Target, a transposase InsH N-terminal domain-containing protein: MAIWEDHPLGMIRETANAALGDLTGEFAKLEGPRRLSIPPERLLRAMLLQSFYGIRSERQLMDRMEIDLLFRWFVGLGTGDATWDHSTFATNRNRLLTEAIVRKFLVAVIADPHVKRLLATDHFAVDGTLLMAWVSGKNVRHA

Starting design, an 80-residue minibinder: MSRREERRRAIRKYLETGDSSELREYFRKYISEEDAPLLFLFFLLLIKLNRAINPSASVEERVEYFDNKLEVFERIYGRR

Modelled complex:
Amino acid sequence: MAIWEDHPLGMIRETANAALGDLTGEFAKLEGPRRLSIPPERLLRAMLLQSFYGIRSERQLMDRMEIDLLFRWFVGLGTGDATWDHSTFATNRNRLLTEAIVRKFLVAVIADPHVKRLLATDHFAVDGTLLMAWVSGKNVRHA
Amino acid sequence: MSRREERRRAIRKYLETGDSSELREYFRKYISEEDAPLLFLFFLLLIKLNRAINPSASVEERVEYFDNKLEVFERIYGRR
């Protein structure tokens, strides 16, 4: 499993791990008395892959996850783990991943130091102070 | 200029020059005020990762893909 640590997704996988750790309490609230068929951590990782690779449909995403070892590694699927039917994926995503949970996940991803350093190369500051100032609606004026 | 032309110009400028100012302005204009800063930064992250994982993609291919992605962001998170 170490063969992808140098892959560009390796850094993002570590970022996702940290962001998912910040959401442990939120996920615990989702489990309730019945078992979850798809862990929300895996749903979020699959959604990231769909976005990064430009995969337009859940069917195509599931097909890719069935055969692509990089995708399986990123999502956390072991050799014995089955992938999901696309309708099962979509149903679980809609049921479990509220807009609020997705927002919290994205905030945690963007706040990760590795992501901040990557984005800083675009000559703007990506930190909590600048982000909050922009969100608060304060104007940044130029000459 | 159409919304699509505006998105494509902003994306191309970033891809070709690293200047994200037109993308930032697009998000400010058309994405909800609450979501625009977060989604703008996430959109830039998506572009940077796409370039790293698909280094052979042409500028035209990337512009088409990210134009479609931004249209979806706008449909879900757009102003009003």

The site is largely helical. Target residues Pro8, Ile12, Leu48, Phe52, Leu106, Ile110, Val115, Leu118 and Leu119 form a nonpolar surface, accompanied by the polar Ser51, Arg56, Arg103 and Thr121. The starting binder covers it mainly with helix 3, from Asp35 to Ile53. All structures and binding outcomes described here are computed predictions, and none comes from an experiment. Each trial is compared with the parent sequence, meaning the best design up to that point.

In trial 1, p.Leu41Ile is predicted to be damaging. Binder Leu41, in helix 3, rests against target Ile110, Leu119 and Val126, whereas the variant cannot be placed on the target with confidence. Isoleucine is just as large and nonpolar, so its branching next to the backbone may be what fits poorly.

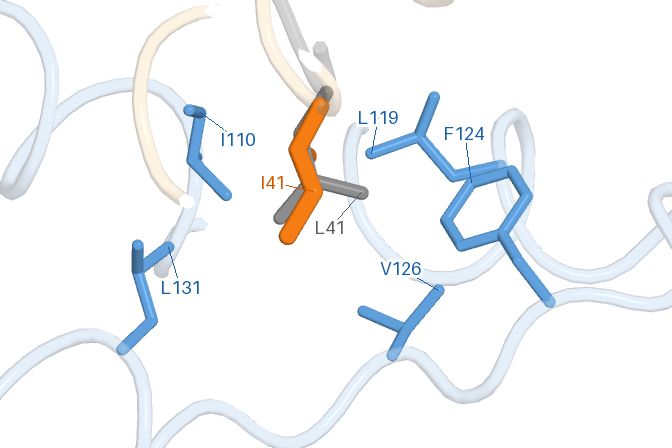
The p.Leu41Ile substitution, with the old side chain in gray, the new one in orange, and target residues including Ile110, Leu119 and Val126 in blue. The close-ups each come from a single predicted structure, whose polar contacts are dashed; only those that persist from model to model count as bonds in the text.

Trial 2 introduces p.Ala52Pro, and the predicted effect is strongly negative. Binder Ala52 lies against target Pro8, and with proline no reliable binding arrangement emerges. Proline lacks a backbone amide hydrogen and probably distorts this end of helix 3.

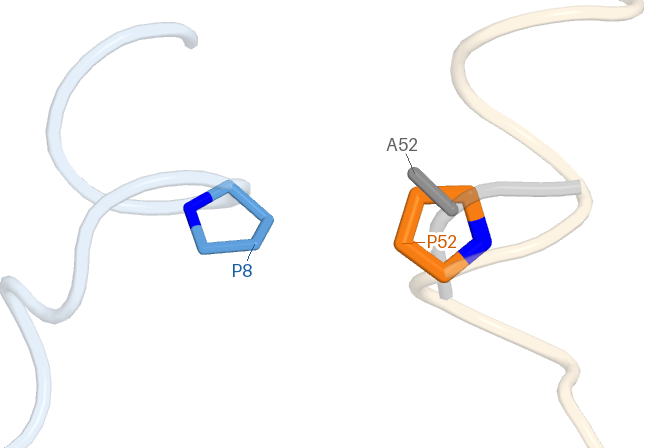
The p.Ala52Pro substitution beside target Pro8.

With p.Leu46Ile, in trial 3, the modelled interaction gets much stronger. Both side chains reach target Ser51 and Phe52 from helix 3, while binder Leu38 gains a contact with target Arg103. Isoleucine may match the local surface more closely, although the unchanged partners do not explain so large an effect. This variant becomes the parent sequence.

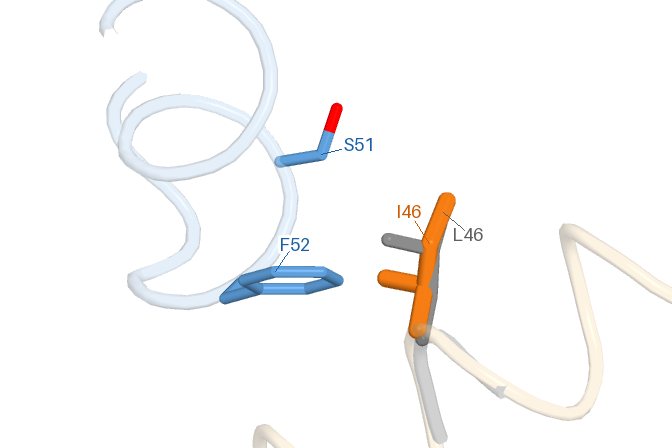
The p.Leu46Ile substitution with target Ser51 and Phe52.

In trial 4, p.Arg24Pro is expected to hurt greatly. Binder Arg24, in helix 2, only grazes target Trp134, yet the variant has no dependable placement. Disruption of the binder's own helix is a likelier cause than the loss of so marginal a contact.

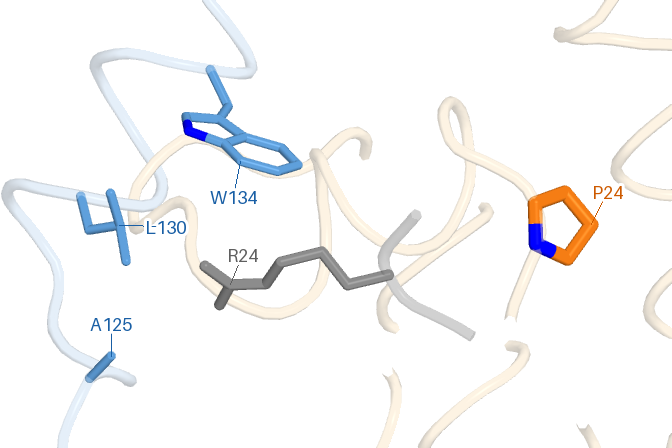
The p.Arg24Pro variant superposed on the earlier design's pose, with target Ala125, Leu130 and Trp134.

Trial 5, p.Lys48Tyr, is predicted to be severely damaging. From helix 3, binder Lys48 lies along target Leu118 and Leu119, hydrogen-bonds to Thr121 and forms a salt bridge with Asp122. Tyrosine keeps no lasting contact, the binder shifts position, and its Phe42 picks up target Ile110. A rigid, uncharged ring apparently cannot replace a flexible hydrocarbon stem with a charged tip.

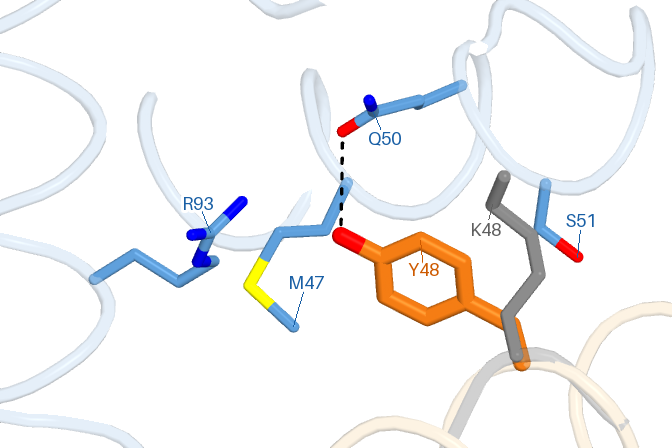
The p.Lys48Tyr substitution, with the old binder superposed on the new pose and target Met47, Gln50, Ser51 and Arg93 drawn.

In trial 6, p.Glu64His is predicted to be tolerated, with essentially no change. Binder Glu64, in helix 4, scarcely reaches target Arg56, whereas histidine hydrogen-bonds to it. Such a bond may add little because water competes for the same groups. The parent sequence is retained.

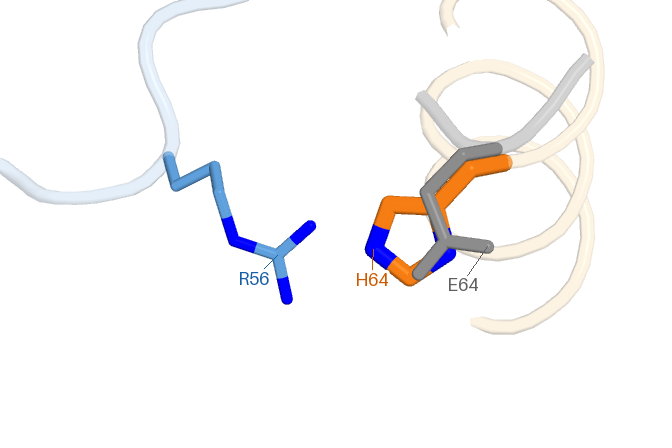
The p.Glu64His substitution next to target Arg56.

Trial 7 combines p.Leu44Ser/p.Lys48Arg, and the modelled interaction gets much weaker. In helix 3, binder Leu44 only brushes target Leu119, while serine meets Phe124. Binder Arg48 preserves the links to target Leu118, Thr121 and Asp122 but loses Leu119. Poorer nonpolar packing or serine's lower helix propensity could be responsible, and neither substitution is tested alone.

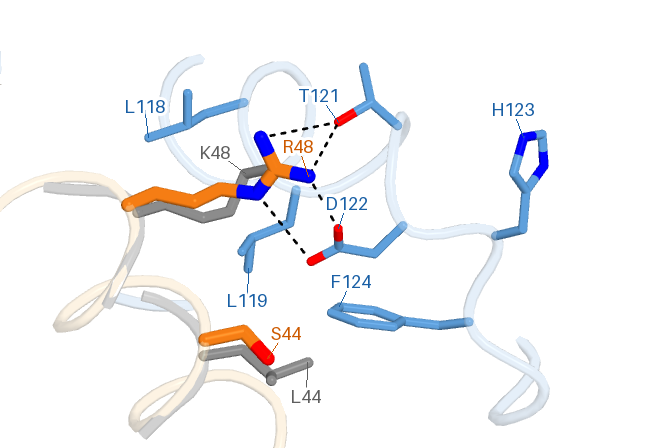
The p.Leu44Ser/p.Lys48Arg pair with target residues including Leu118, Leu119, Thr121, Asp122 and Phe124.

For p.Ala36Leu, in trial 8, the predicted effect is negative. Neither side chain at this helix 3 position makes a persistent contact with the target, and binder Leu41 even gains one with target Leu131. The contacts do not account for the result, though the larger residue might crowd the binder's own fold.

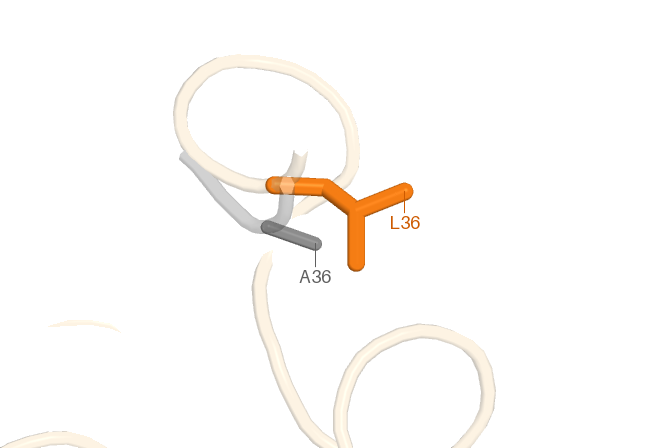
The p.Ala36Leu substitution, with no target residue near enough to draw.

In trial 9, p.Leu45Ala is expected to hurt substantially. Binder Leu45, midway along helix 3, sits against target Val115. Alanine touches target Leu119 instead, and binder Leu41 again reaches target Leu131. A lone methyl group probably leaves unfilled much of the nonpolar space that leucine occupies.

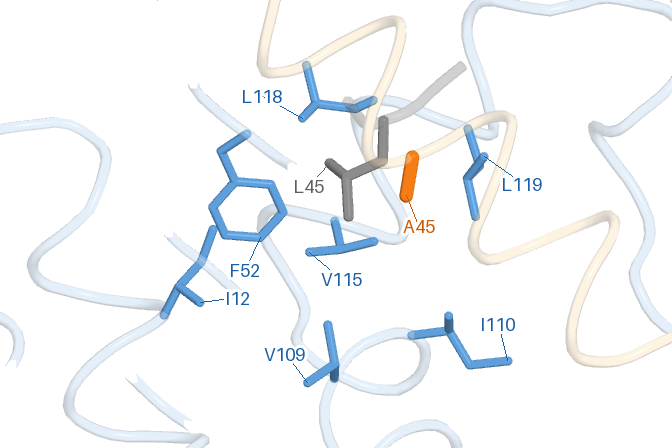
The p.Leu45Ala substitution among target residues including Ile110, Val115, Leu118 and Leu119.

Trial 10, p.Phe42Tyr/p.Tyr65Met, is predicted to be advantageous. In helix 3, binder Tyr42 keeps the ring contacts of phenylalanine with target Leu48 and Leu106 and adds a hydrogen bond to Ser51. In helix 4, binder Met65 stays against target Gly54 but gives up the tyrosine's contact with Arg56. Binder Ile53 also gains target His7. A hydroxyl that finds a partner without sacrificing packing is a plausible benefit, but the two substitutions cannot be credited separately. Both enter the parent sequence.

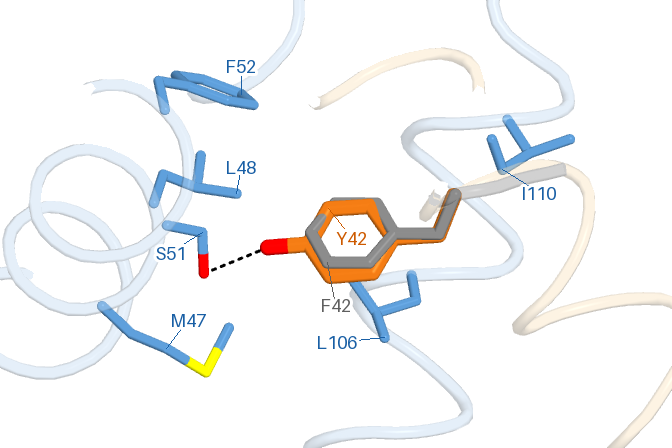
The p.Phe42Tyr substitution with target residues including Leu48, Ser51 and Leu106.

With p.Leu49Lys, in trial 11, the predicted effect is strongly negative. Binder Leu49, in helix 3, nestles against target Ile12 and Phe52, and the lysine variant yields no trustworthy complex. Burying a charge between aliphatic and aromatic side chains is likely to be costly.

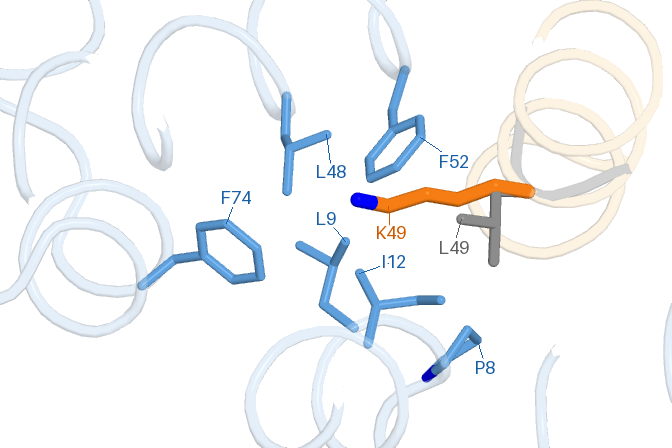
The p.Leu49Lys variant superposed on the earlier design's pose, with target residues including Ile12, Leu48 and Phe52.

Trial 12 pairs p.Arg24Gln/p.Phe40Met and is predicted to be highly damaging. In the parent sequence, neither Arg24 in helix 2 nor Phe40 in helix 3 holds a stable contact with the target. Glutamine hydrogen-bonds to the backbone of target Ala125, methionine skims Leu130, and binder Leu41 gains target Trp134. These additions leave the decline unexplained. One or both original residues may support the binder's own structure.

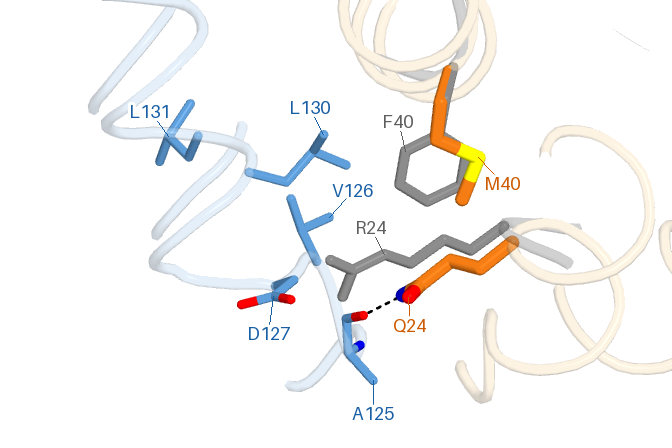
The p.Arg24Gln/p.Phe40Met pair with target residues including Ala125 and Leu130.

In trial 13, p.Glu64Asp leaves the modelled interaction about the same. Binder Glu64 forms a salt bridge with target Arg56 in the current parent sequence. The shorter aspartate loses it, while binder Asn68 comes against that arginine. Together with the histidine variant, this suggests that position 64 contributes little. The substitution is not carried forward.

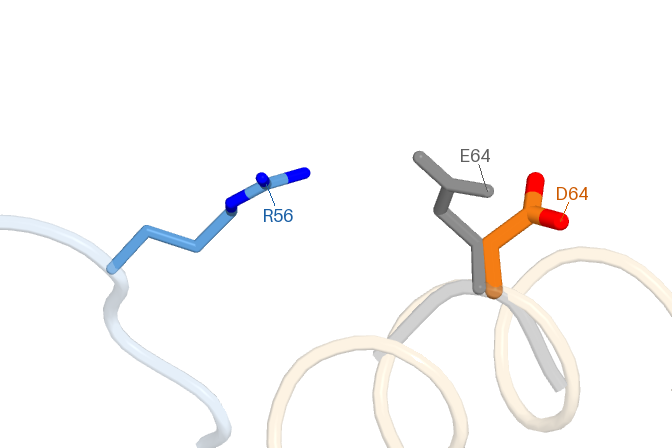
The p.Glu64Asp substitution near target Arg56.

Trial 14, p.Leu41Arg/p.Lys69Arg, is predicted to be tolerated, without net gain. Binder Leu41 contacts target Ile110, Leu119 and Leu131, of which arginine keeps only Ile110. In helix 4, binder Arg69 still lies against target Ser51 but trades lysine's hydrogen bond to that residue for one to the backbone of Ile55. The binder moves, and its Pro37 loses target Trp134. Arginine's flexible stem may fit position 41 where a β-branched residue does not, or the two substitutions may offset each other. Neither is kept.

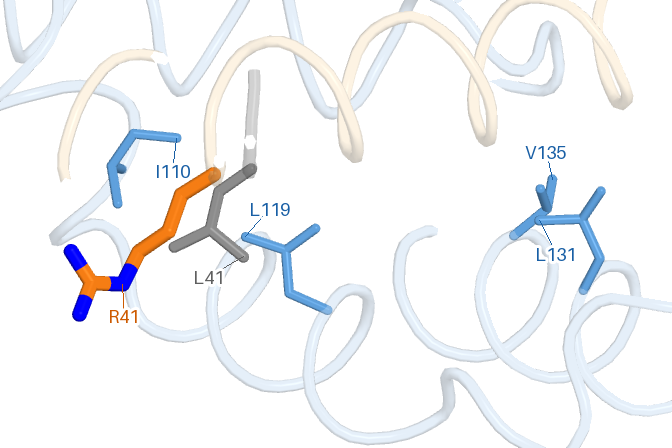
The p.Leu41Arg substitution with target Ile110, Leu119, Leu131 and Val135.

For p.Leu38Trp, in trial 15, the predicted effect is neutral. From helix 3, both side chains cover target Arg103, Leu106 and Val107, and tryptophan exchanges Ile110 for Trp134. There seems to be room for a larger nonpolar group but no reward for it, and the parent sequence stands.

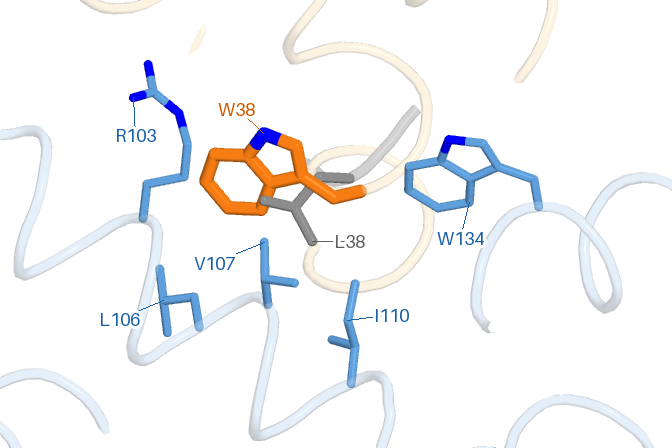
The p.Leu38Trp substitution with target Arg103, Leu106, Val107, Ile110 and Trp134.

In trial 16, p.Leu45Val/p.Ile76Ala is expected to hurt. Like alanine before it, valine at binder position 45 meets target Leu119 instead of Val115. In helix 4, binder Ala76 loses the isoleucine's faint contact with target Glu99. Binder Leu41 and Leu49 gain target Phe124 and Leu118, respectively. The result is consistent with a need for length at position 45, although the second substitution may contribute.

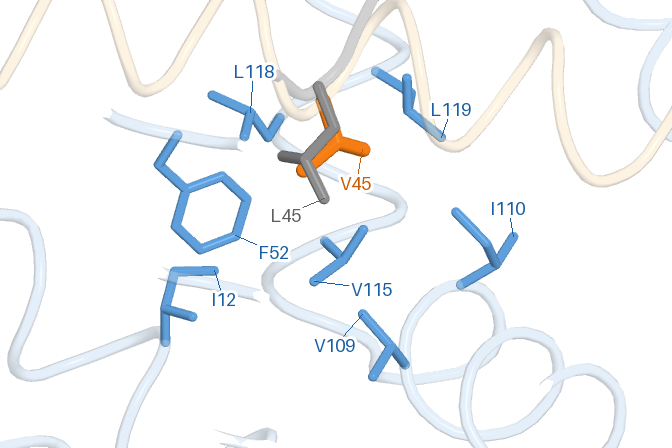
The p.Leu45Val substitution among target residues including Val115, Leu118 and Leu119.

The best design overall carries p.Phe42Tyr/p.Leu46Ile/p.Tyr65Met. Its modelled interaction is much stronger than that of the starting design, and its interface is predicted with confidence.

Final design: MSRREERRRAIRKYLETGDSSELREYFRKYISEEDAPLLFLYFLLIIKLNRAINPSASVEERVEMFDNKLEVFERIYGRR

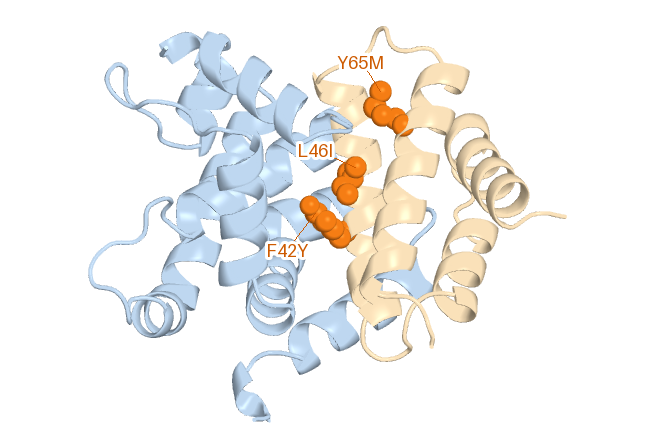
The whole final complex, with the target in pale blue, the binder in pale orange and the side chains that differ from the start as orange spheres.

Against this target, the predictions favor an intact helix 3 with a closely fitted nonpolar face. Binder Leu38 covers target Leu106, Val107 and Ile110, and binder Leu41 meets target Ile110, Leu119 and Leu131. Binder Leu45 reaches target Val115, while binder Ile46, Leu49 and Ile53 converge on target Phe52. Shape appears to matter position by position, since isoleucine is strongly preferred to leucine at 46 but disfavored at 41. The predictions also favor binder Lys48 along target Leu118 and Leu119, and binder Tyr42, hydrogen-bonded to target Ser51, in combination with binder Met65.

Binder Glu34 and Asp35 pair with target Arg103, though their importance is untested. Binder position 38 accepts tryptophan, and position 64 accepts histidine or aspartate. In the binder, the predictions argue against proline at helical positions 24 and 52, lysine at 49, tyrosine at 48, a shortened side chain at 45 and added bulk at 36. They also suggest care with residues that make little contact with the target, where a substitution can add contacts and still weaken the modelled interaction.